# Editing an antibody Fv against a stress response protein

Our target is a stress response protein from Enterobacteriaceae.

Target sequence: MQKKMTVDFANTMHDGASVSLRGNLISHKGEDRYVFRDKSGEINVVIPAAVFDGREVQPDQMINISGSLDKKSAPAVVRVTHLQK

Starting Fv, with heavy and light chains each numbered sequentially: VH: DVQLQESGPSLVKPSQTLSLTCSVTGDSITRNINSWIRKFPGNRLEYMGYVFYIGSTKYNPSLKSRISITRDTSKNQYYLDLNSVTTEDTATYYCANNALLYWGQGTLVTVSA VL: DIVLTQSPATLSVTPGNSVSLSCRASQSIERLLHWYQQKSHESPRLLIKFASKLLSGIPSRFSGSGSGTDFTLSINSVETEDFGMYFCQQDDNGRVTFGGGTKLEIK

In silico complex, binder last:
Amino acid sequence: MQKKMTVDFANTMHDGASVSLRGNLISHKGEDRYVFRDKSGEINVVIPAAVFDGREVQPDQMINISGSLDKKSAPAVVRVTHLQK
Amino acid sequence: DVQLQESGPSLVKPSQTLSLTCSVTGDSITRNINSWIRKFPGNRLEYMGYVFYIGSTKYNPSLKSRISITRDTSKNQYYLDLNSVTTEDTATYYCANNALLYWGQGTLVTVSA
Amino acid sequence: DIVLTQSPATLSVTPGNSVSLSCRASQSIERLLHWYQQKSHESPRLLIKFASKLLSGIPSRFSGSGSGTDFTLSINSVETEDFGMYFCQQDDNGRVTFGGGTKLEIK
């Protein structure tokens, strides 16, 4: 099982770093873009429809996400490749 | 420039239902958590509950049997219904969204015979 | 539920002096603590989120610190526009609670 890190720590990592987070989706900014939050902070995430795989995620459901940090543009985003409820 | 505005009656009689509307401009209510908060005389704030884009709601347990939060996405409005009010429900009611970033101006509702 | 205890209840200060406002949580909330200002006849205004992250447009004389159970809002060189109520707020597990507030008033 992959170690979960905090959003605040993920924000300090280098471009392309693998990240594994547990938290909530609290905003949908259009298309596949969301705001993800844990107890330490918020981070923008990109979650393609295929990664949701037909599942619905409520804002009060804790989910696990993993992917790669993309810092090539501001603000940084996590490009999510795996989502587990 | 997201703006929220509460509307509804300023006076409600005990045992009736308090009904308020939050009108939102500058963003769609389908993109954020949309909340109701009240401030009692004496400056105590109480979070009442929310509604989110897929229609899910979550309520303060102390209000669970009396509260309903609903929305109309075509009007970009969401609503508070509080049943069976008493004078203890006299408060200024606020709507707020985006994790309590944007707030309405508040509306004082007095519960009195 | 998580109880937030703010102290002092009232804080009197001469403009130009610095102050610190305390918020203590009944259990660890890590950094999930937010600070609001509410002036007379206005709605609450979010100042700081996640204990220390100052919102855009908030003057740099405001700062926040702490994690776990003990949190502080500091105002360096208080200005006359800063007088009013200050509330802390947490939303761990979607159960939002507020502190009782600290009134900042002119000495």

Every structure and binding effect we discuss is inferred by computation rather than observed.

## Around target K39 and Q58

We begin with light E30D, at a CDR-L1 glutamate that rests against target K39. Grafting it onto the starting design leaves the predicted grip essentially unchanged. The aspartate still reaches K39, so the exact length of this acidic side chain seems to matter little. We keep the starting design as the running best.

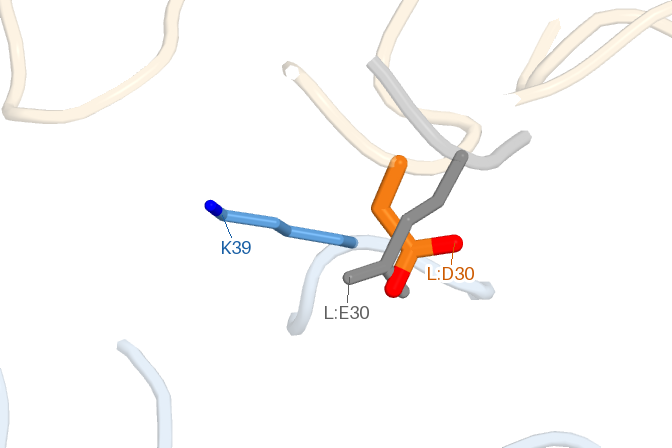
Light E30D beside target K39, with the old side chain in gray, the new one in orange and target residues in blue. Dashes in these pictures mark polar contacts in a single prediction; the discussion ignores those that don't recur across predictions.

Step two pairs heavy F52Y with light F50K. Heavy F52, in CDR-H2, lies against target I26 and P59, while light F50, in CDR-L2, covers target R37 and the stretch from K39 to E42. In summary, we get a large predicted setback. No reliable pose emerges, so we have no new contacts to read. Trading a broad ring for a positive charge near R37 and K39 is a plausible cause, but the added hydroxyl could also contribute.

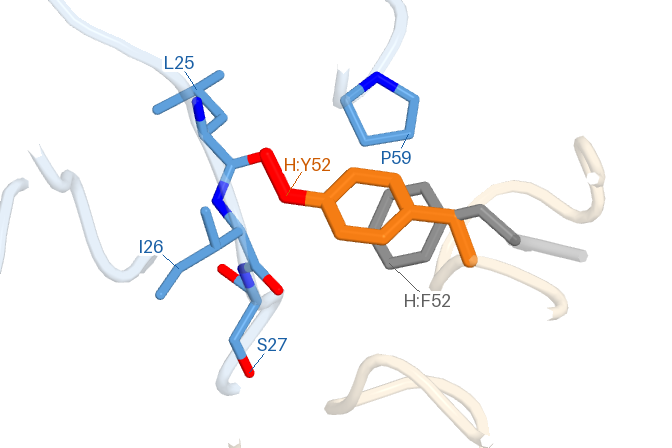
Heavy F52Y with target L25, I26, S27 and P59.

Next come heavy I54Y and light D92N. Heavy I54 touches target Q58, and light D92, in CDR-L3, forms a salt bridge with target K39. With these edits, the modelled interaction is severely undermined. The tyrosine sits against target E56 instead, the salt bridge becomes a hydrogen bond, and light L32 leaves target R37. Either the extra bulk or the lost charge could be responsible.

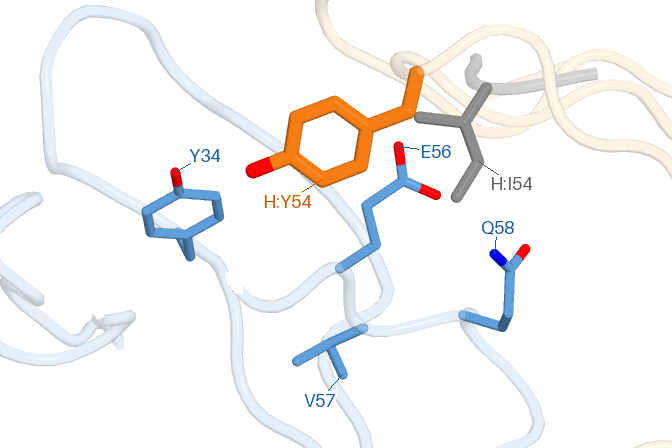
Heavy I54Y with target Y34, E56, V57 and Q58.

Now take heavy I54T alone, replacing that same isoleucine against target Q58. The predicted effect on binding is positive. Threonine keeps the packing and adds a hydrogen bond to Q58, while heavy N32 gains one to target K29. A compact, branched side chain with a hydroxyl probably suits glutamine's amide better than plain hydrocarbon does. This becomes the running best.

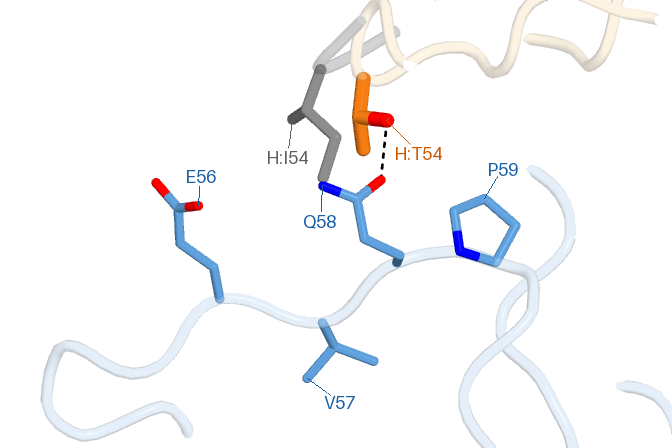
Heavy I54T with target E56, V57, Q58 and P59.

## The CDR1 loops and their neighbours

Step five combines heavy I33L, at a CDR-H1 residue touching target I26, with light L32F, at one touching target K39. For this variant, predicted affinity falls sharply relative to the running best. The complex has no dependable pose. The ring may crowd the K39 loop, or leucine's different branching may fit I26 poorly, and we cannot separate the two.

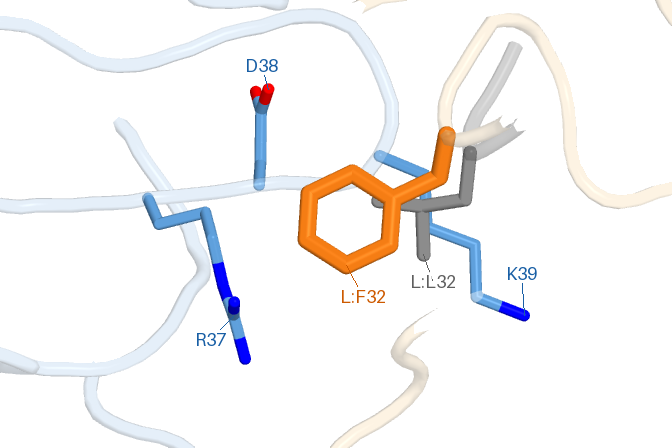
Light L32F with target R37, D38 and K39.

Consider heavy R31K with light L32A. Heavy R31 makes a main-chain hydrogen bond with target H28, and both touches target K29 and bonds to its backbone. Light L32 rests on target K39. We can label the pair affinity-enhancing in the prediction.

The lysine keeps the main-chain bond and leans on H28, while the alanine both touches K39 and bonds with it backbone to backbone. Heavy N32 loses its bond to K29, but heavy I33, F52 and K58 pick up target P59, Q58 and D60, respectively. Smaller side chains may let the loops settle closer, though neither edit can take the credit alone. We carry both forward.

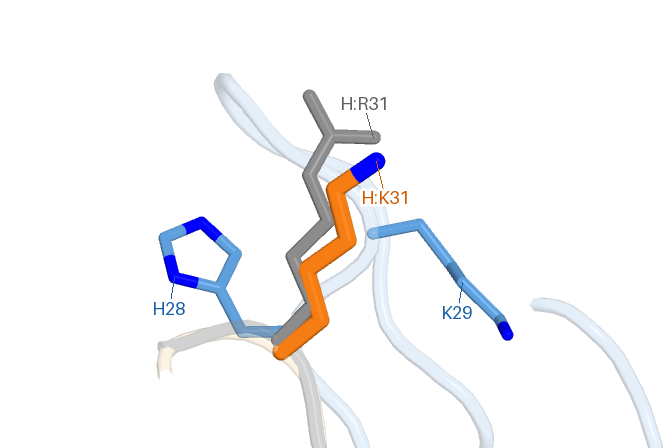
Heavy R31K with target H28 and K29.

Over in CDR-L3, light D91F replaces an aspartate that forms a salt bridge with target R37. Grafting it onto the running best loosens the predicted grip. The ring only grazes R37, and the heavy chain's contacts shift, with heavy Y53 losing its bond to the backbone of target L25. A bulky, uncharged group is probably a poorer neighbour for this arginine. We keep the aspartate.

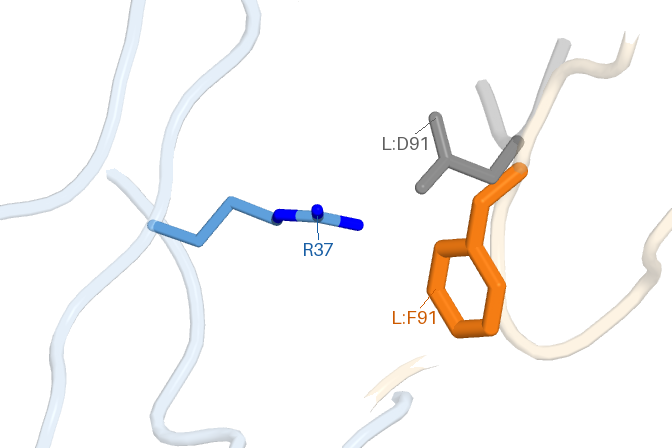
Light D91F beside target R37.

Step eight brings heavy N32F and light R31S. Heavy N32 hydrogen-bonds to target S27, and light R31 makes a main-chain bond with target K39. The computed result amounts to a neutral change. Both new residues merely brush their partners, but heavy K31 gains a backbone bond to S27, heavy Y53 reaches target L25, and light N93 bonds to target N24. Gains may offset losses, and the running best stays.

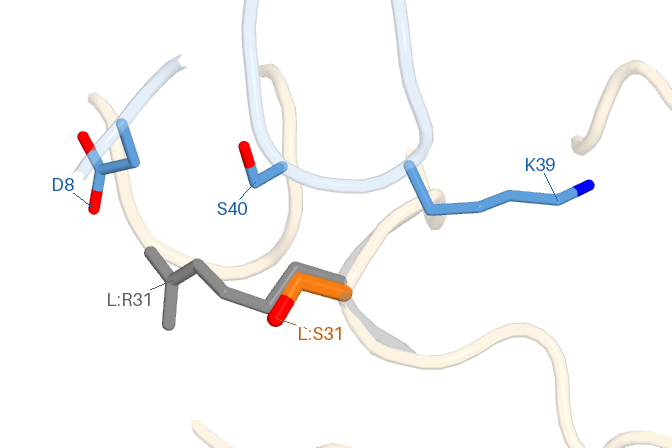
Light R31S with target D8, K39 and S40.

Now we try heavy Y53H with light R31N. Heavy Y53, in CDR-H2, bonds to the backbone of target L25 and lies across target I26, S27, H28 and P59. Light R31 has its main-chain bond with target K39. Because of these edits, the predicted interaction is undermined. The asparagine preserves that bond, but the histidine hardly reaches even H28. Losing the tyrosine's broad footprint is the likelier cause, although the pairing leaves room for doubt.

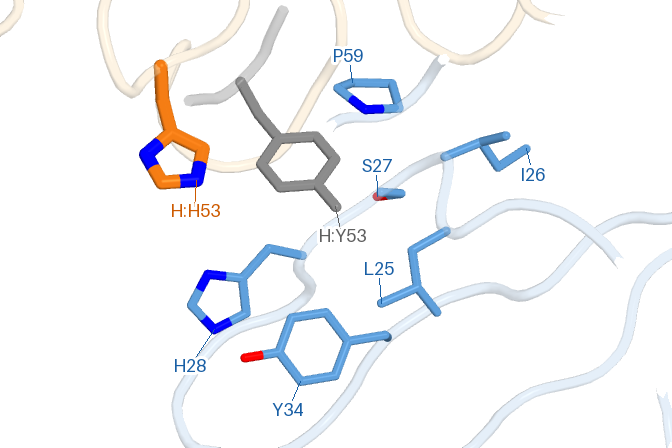
Heavy Y53H with target L25, I26, S27, H28, Y34 and P59.

Heavy N32H returns us to the asparagine bonded to target S27. Its modelled effect on binding is neutral. Histidine supplies the same hydrogen bond, and since phenylalanine was also tolerated in a pair, this position appears permissive. We stay with asparagine.

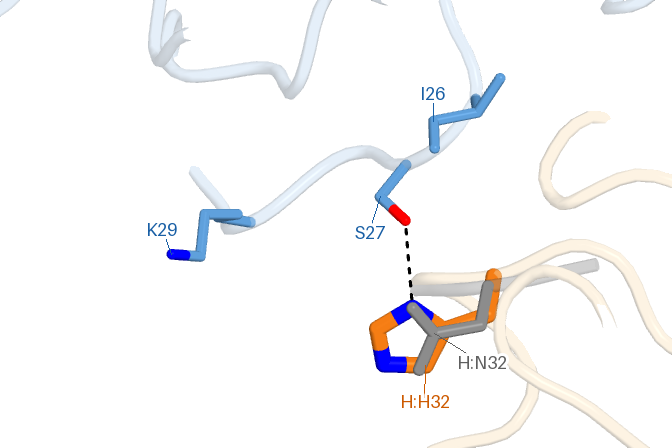
Heavy N32H with target I26, S27 and K29.

## Around target P59

Step eleven is heavy F52L, where the ring now lies along target Q58, P59 and D60. For this variant, predicted affinity drops far below that of the running best. Leucine retains Q58 and P59 but misses D60, and heavy T54 stops packing against Q58. Perhaps the forked side chain disturbs its neighbours, but these modest changes do not fully explain so large a drop.

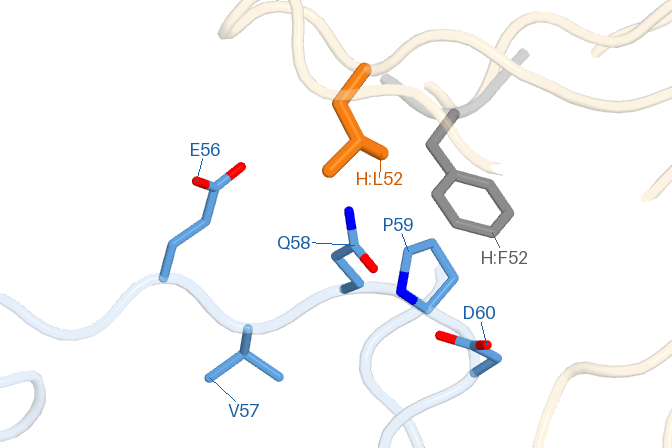
Heavy F52L with target E56, V57, Q58, P59 and D60.

Next, heavy I33G comes with light A32F. Heavy I33 touches target I26 and P59, and light A32 sits against target K39, bonded through the main chain. We mark this pair as strongly affinity-reducing in the model. No trustworthy pose is found. Glycine removes a hydrophobic contact, and phenylalanine may again crowd the K39 loop. Both variants with that ring also alter heavy I33, so the blame remains unassigned.

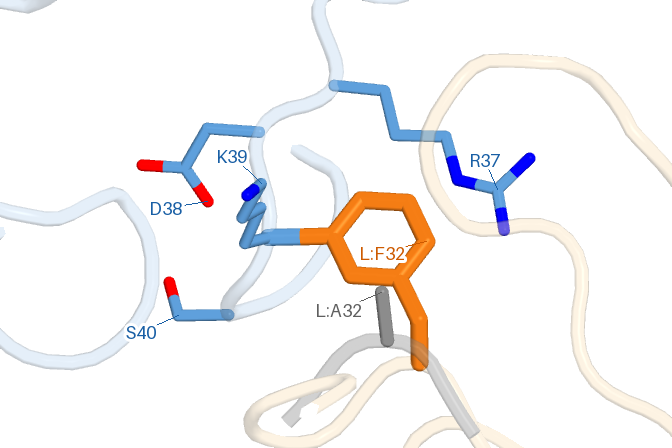
Light A32F with target R37, D38, K39 and S40.

Heavy F52I and heavy Y53F change adjacent residues. The first covers target Q58 through D60, while the second bonds to target L25 and spans I26 through H28, plus P59. Grafting them onto the running best greatly loosens the predicted grip. Isoleucine keeps Q58 and P59, phenylalanine keeps only H28, and heavy T54 lets go of Q58. The tyrosine's hydroxyl may help seat its ring, but isoleucine could also be repeating leucine's trouble.

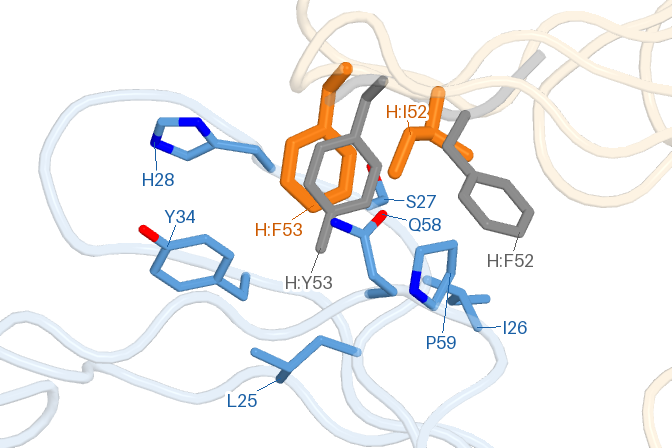
Heavy Y53F and heavy F52I with target L25, I26, S27, H28, Y34, Q58 and P59.

Step fourteen is heavy F52S, again replacing the ring along target Q58, P59 and D60. In short, it is a predicted improvement. Serine touches only P59, yet heavy Y53 now packs against target L25, heavy S56 against Q58, and heavy K31 gains a backbone bond to target S27. Hydrogen bonds from heavy N32 to S27 and from light H34 to target R37 disappear.

Why might serine help when leucine does not? A small polar residue may give its neighbours room to settle, whereas leucine and isoleucine remain bulky without the ring's flat shape. This is our new running best.

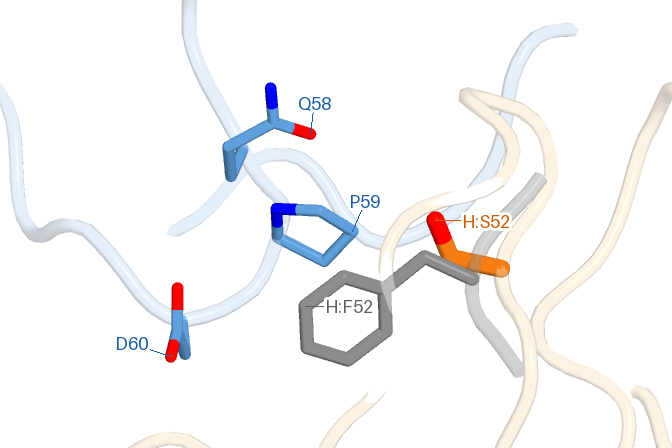
Heavy F52S with target Q58, P59 and D60.

## The target strand from L25 to H28

Now consider heavy I33F with heavy Y53V. Heavy I33 meets target I26 and P59, and heavy Y53 covers L25 through H28 and P59, with its bond to the L25 backbone. Owing to these edits, the computed interaction is badly undermined. Phenylalanine retains the isoleucine's partners, but valine makes no consistent contact, and heavy T54 and S56 lose their packing against target Q58. Valine is probably too short, though the new ring may also displace the loop.

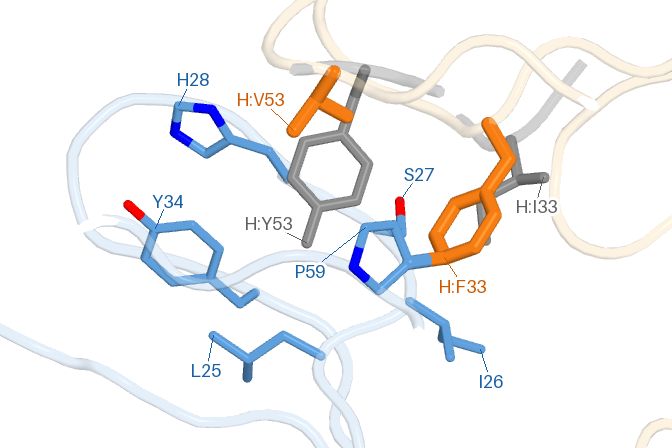
Heavy Y53V and heavy I33F with target L25, I26, S27, H28, Y34 and P59.

Step sixteen joins heavy K31I and light R31K. Heavy K31 touches target H28 and bonds through its backbone to S27 and H28, while light R31 has its main-chain bond with target K39. The predicted effect on binding is neutral. The main-chain bonds to H28 and K39 survive, which may explain the tolerance. Light D91 regains a salt bridge with target R37 as heavy K58 loses one with target D60. The running best is unchanged.

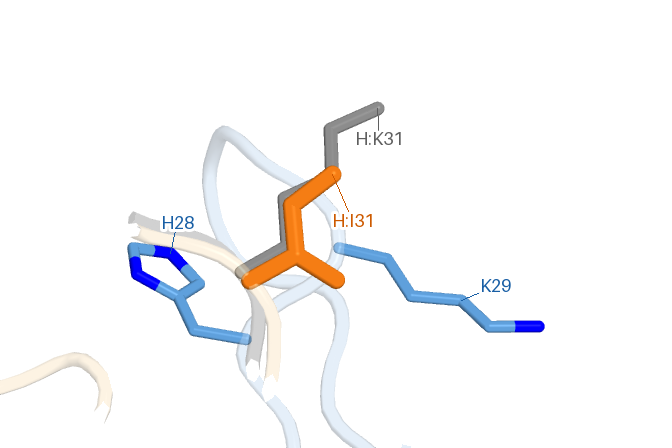
Heavy K31I with target H28 and K29.

Heavy Y53R, on its own, replaces the tyrosine lying across target L25 through H28 and P59. For this variant, predicted affinity falls steeply. Arginine bonds to the backbones of target L25 and V57 but packs only against S27, and heavy I33 leaves target I26. Hydrogen bonding alone apparently cannot replace the ring's coverage, so we keep the tyrosine.

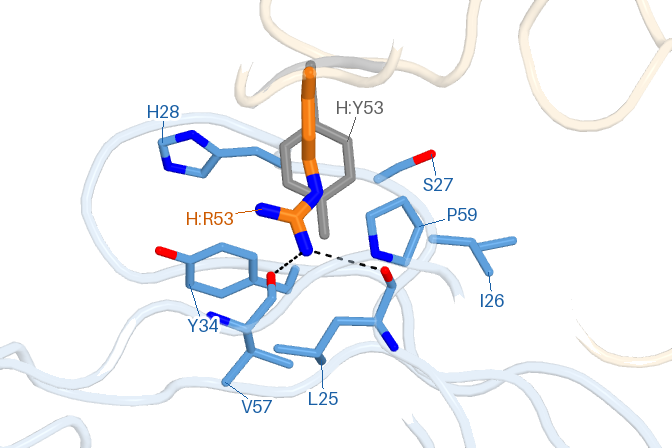
Heavy Y53R with target L25, I26, S27, H28, Y34, V57 and P59.

## The whole interface

The best design overall is the one from step fourteen, carrying heavy R31K, F52S and I54T and light L32A. It has a confidently modelled interface and is predicted to bind far better than the start.

Final sequence: VH: DVQLQESGPSLVKPSQTLSLTCSVTGDSITKNINSWIRKFPGNRLEYMGYVSYTGSTKYNPSLKSRISITRDTSKNQYYLDLNSVTTEDTATYYCANNALLYWGQGTLVTVSA VL: DIVLTQSPATLSVTPGNSVSLSCRASQSIERALHWYQQKSHESPRLLIKFASKLLSGIPSRFSGSGSGTDFTLSINSVETEDFGMYFCQQDDNGRVTFGGGTKLEIK

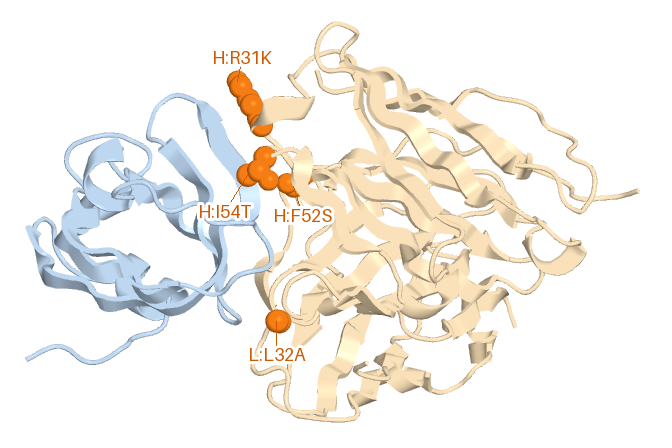
The final complex, with the target in pale blue, the binder in pale orange and side chains that differ from the start as orange spheres.

So what does this target want? The predictions favor tyrosine at heavy 53, where a ring covers target L25 through H28 and P59 and the residue also bonds to the L25 backbone. Beside it, they favor small hydroxyl-bearing residues, with serine at heavy 52 and threonine at heavy 54, the latter joining heavy S56 in bonding to target Q58. Heavy I33 supplies hydrophobic contact with target I26 and P59, and heavy K58 pairs with target D60.

On the light chain, the best model places a small alanine at 32 against target K39, spreads F50 over the R37 to E42 region, and pairs K49 and K53 with target E42 and D8. Aspartate is favored at light 91 and is the cautious choice at light 92, although neither salt bridge appears in the final model. Light 30 accepts either acid, and heavy 31, heavy 32 and light 31 appear fairly tolerant.

The predictions argue against replacing heavy Y53, putting leucine at heavy 52, or putting phenylalanine at light 91. On the weaker evidence of paired edits, they also discourage changing heavy I33 or light F50, isoleucine or tyrosine at heavy 52, and large rings at heavy 54 or light 32.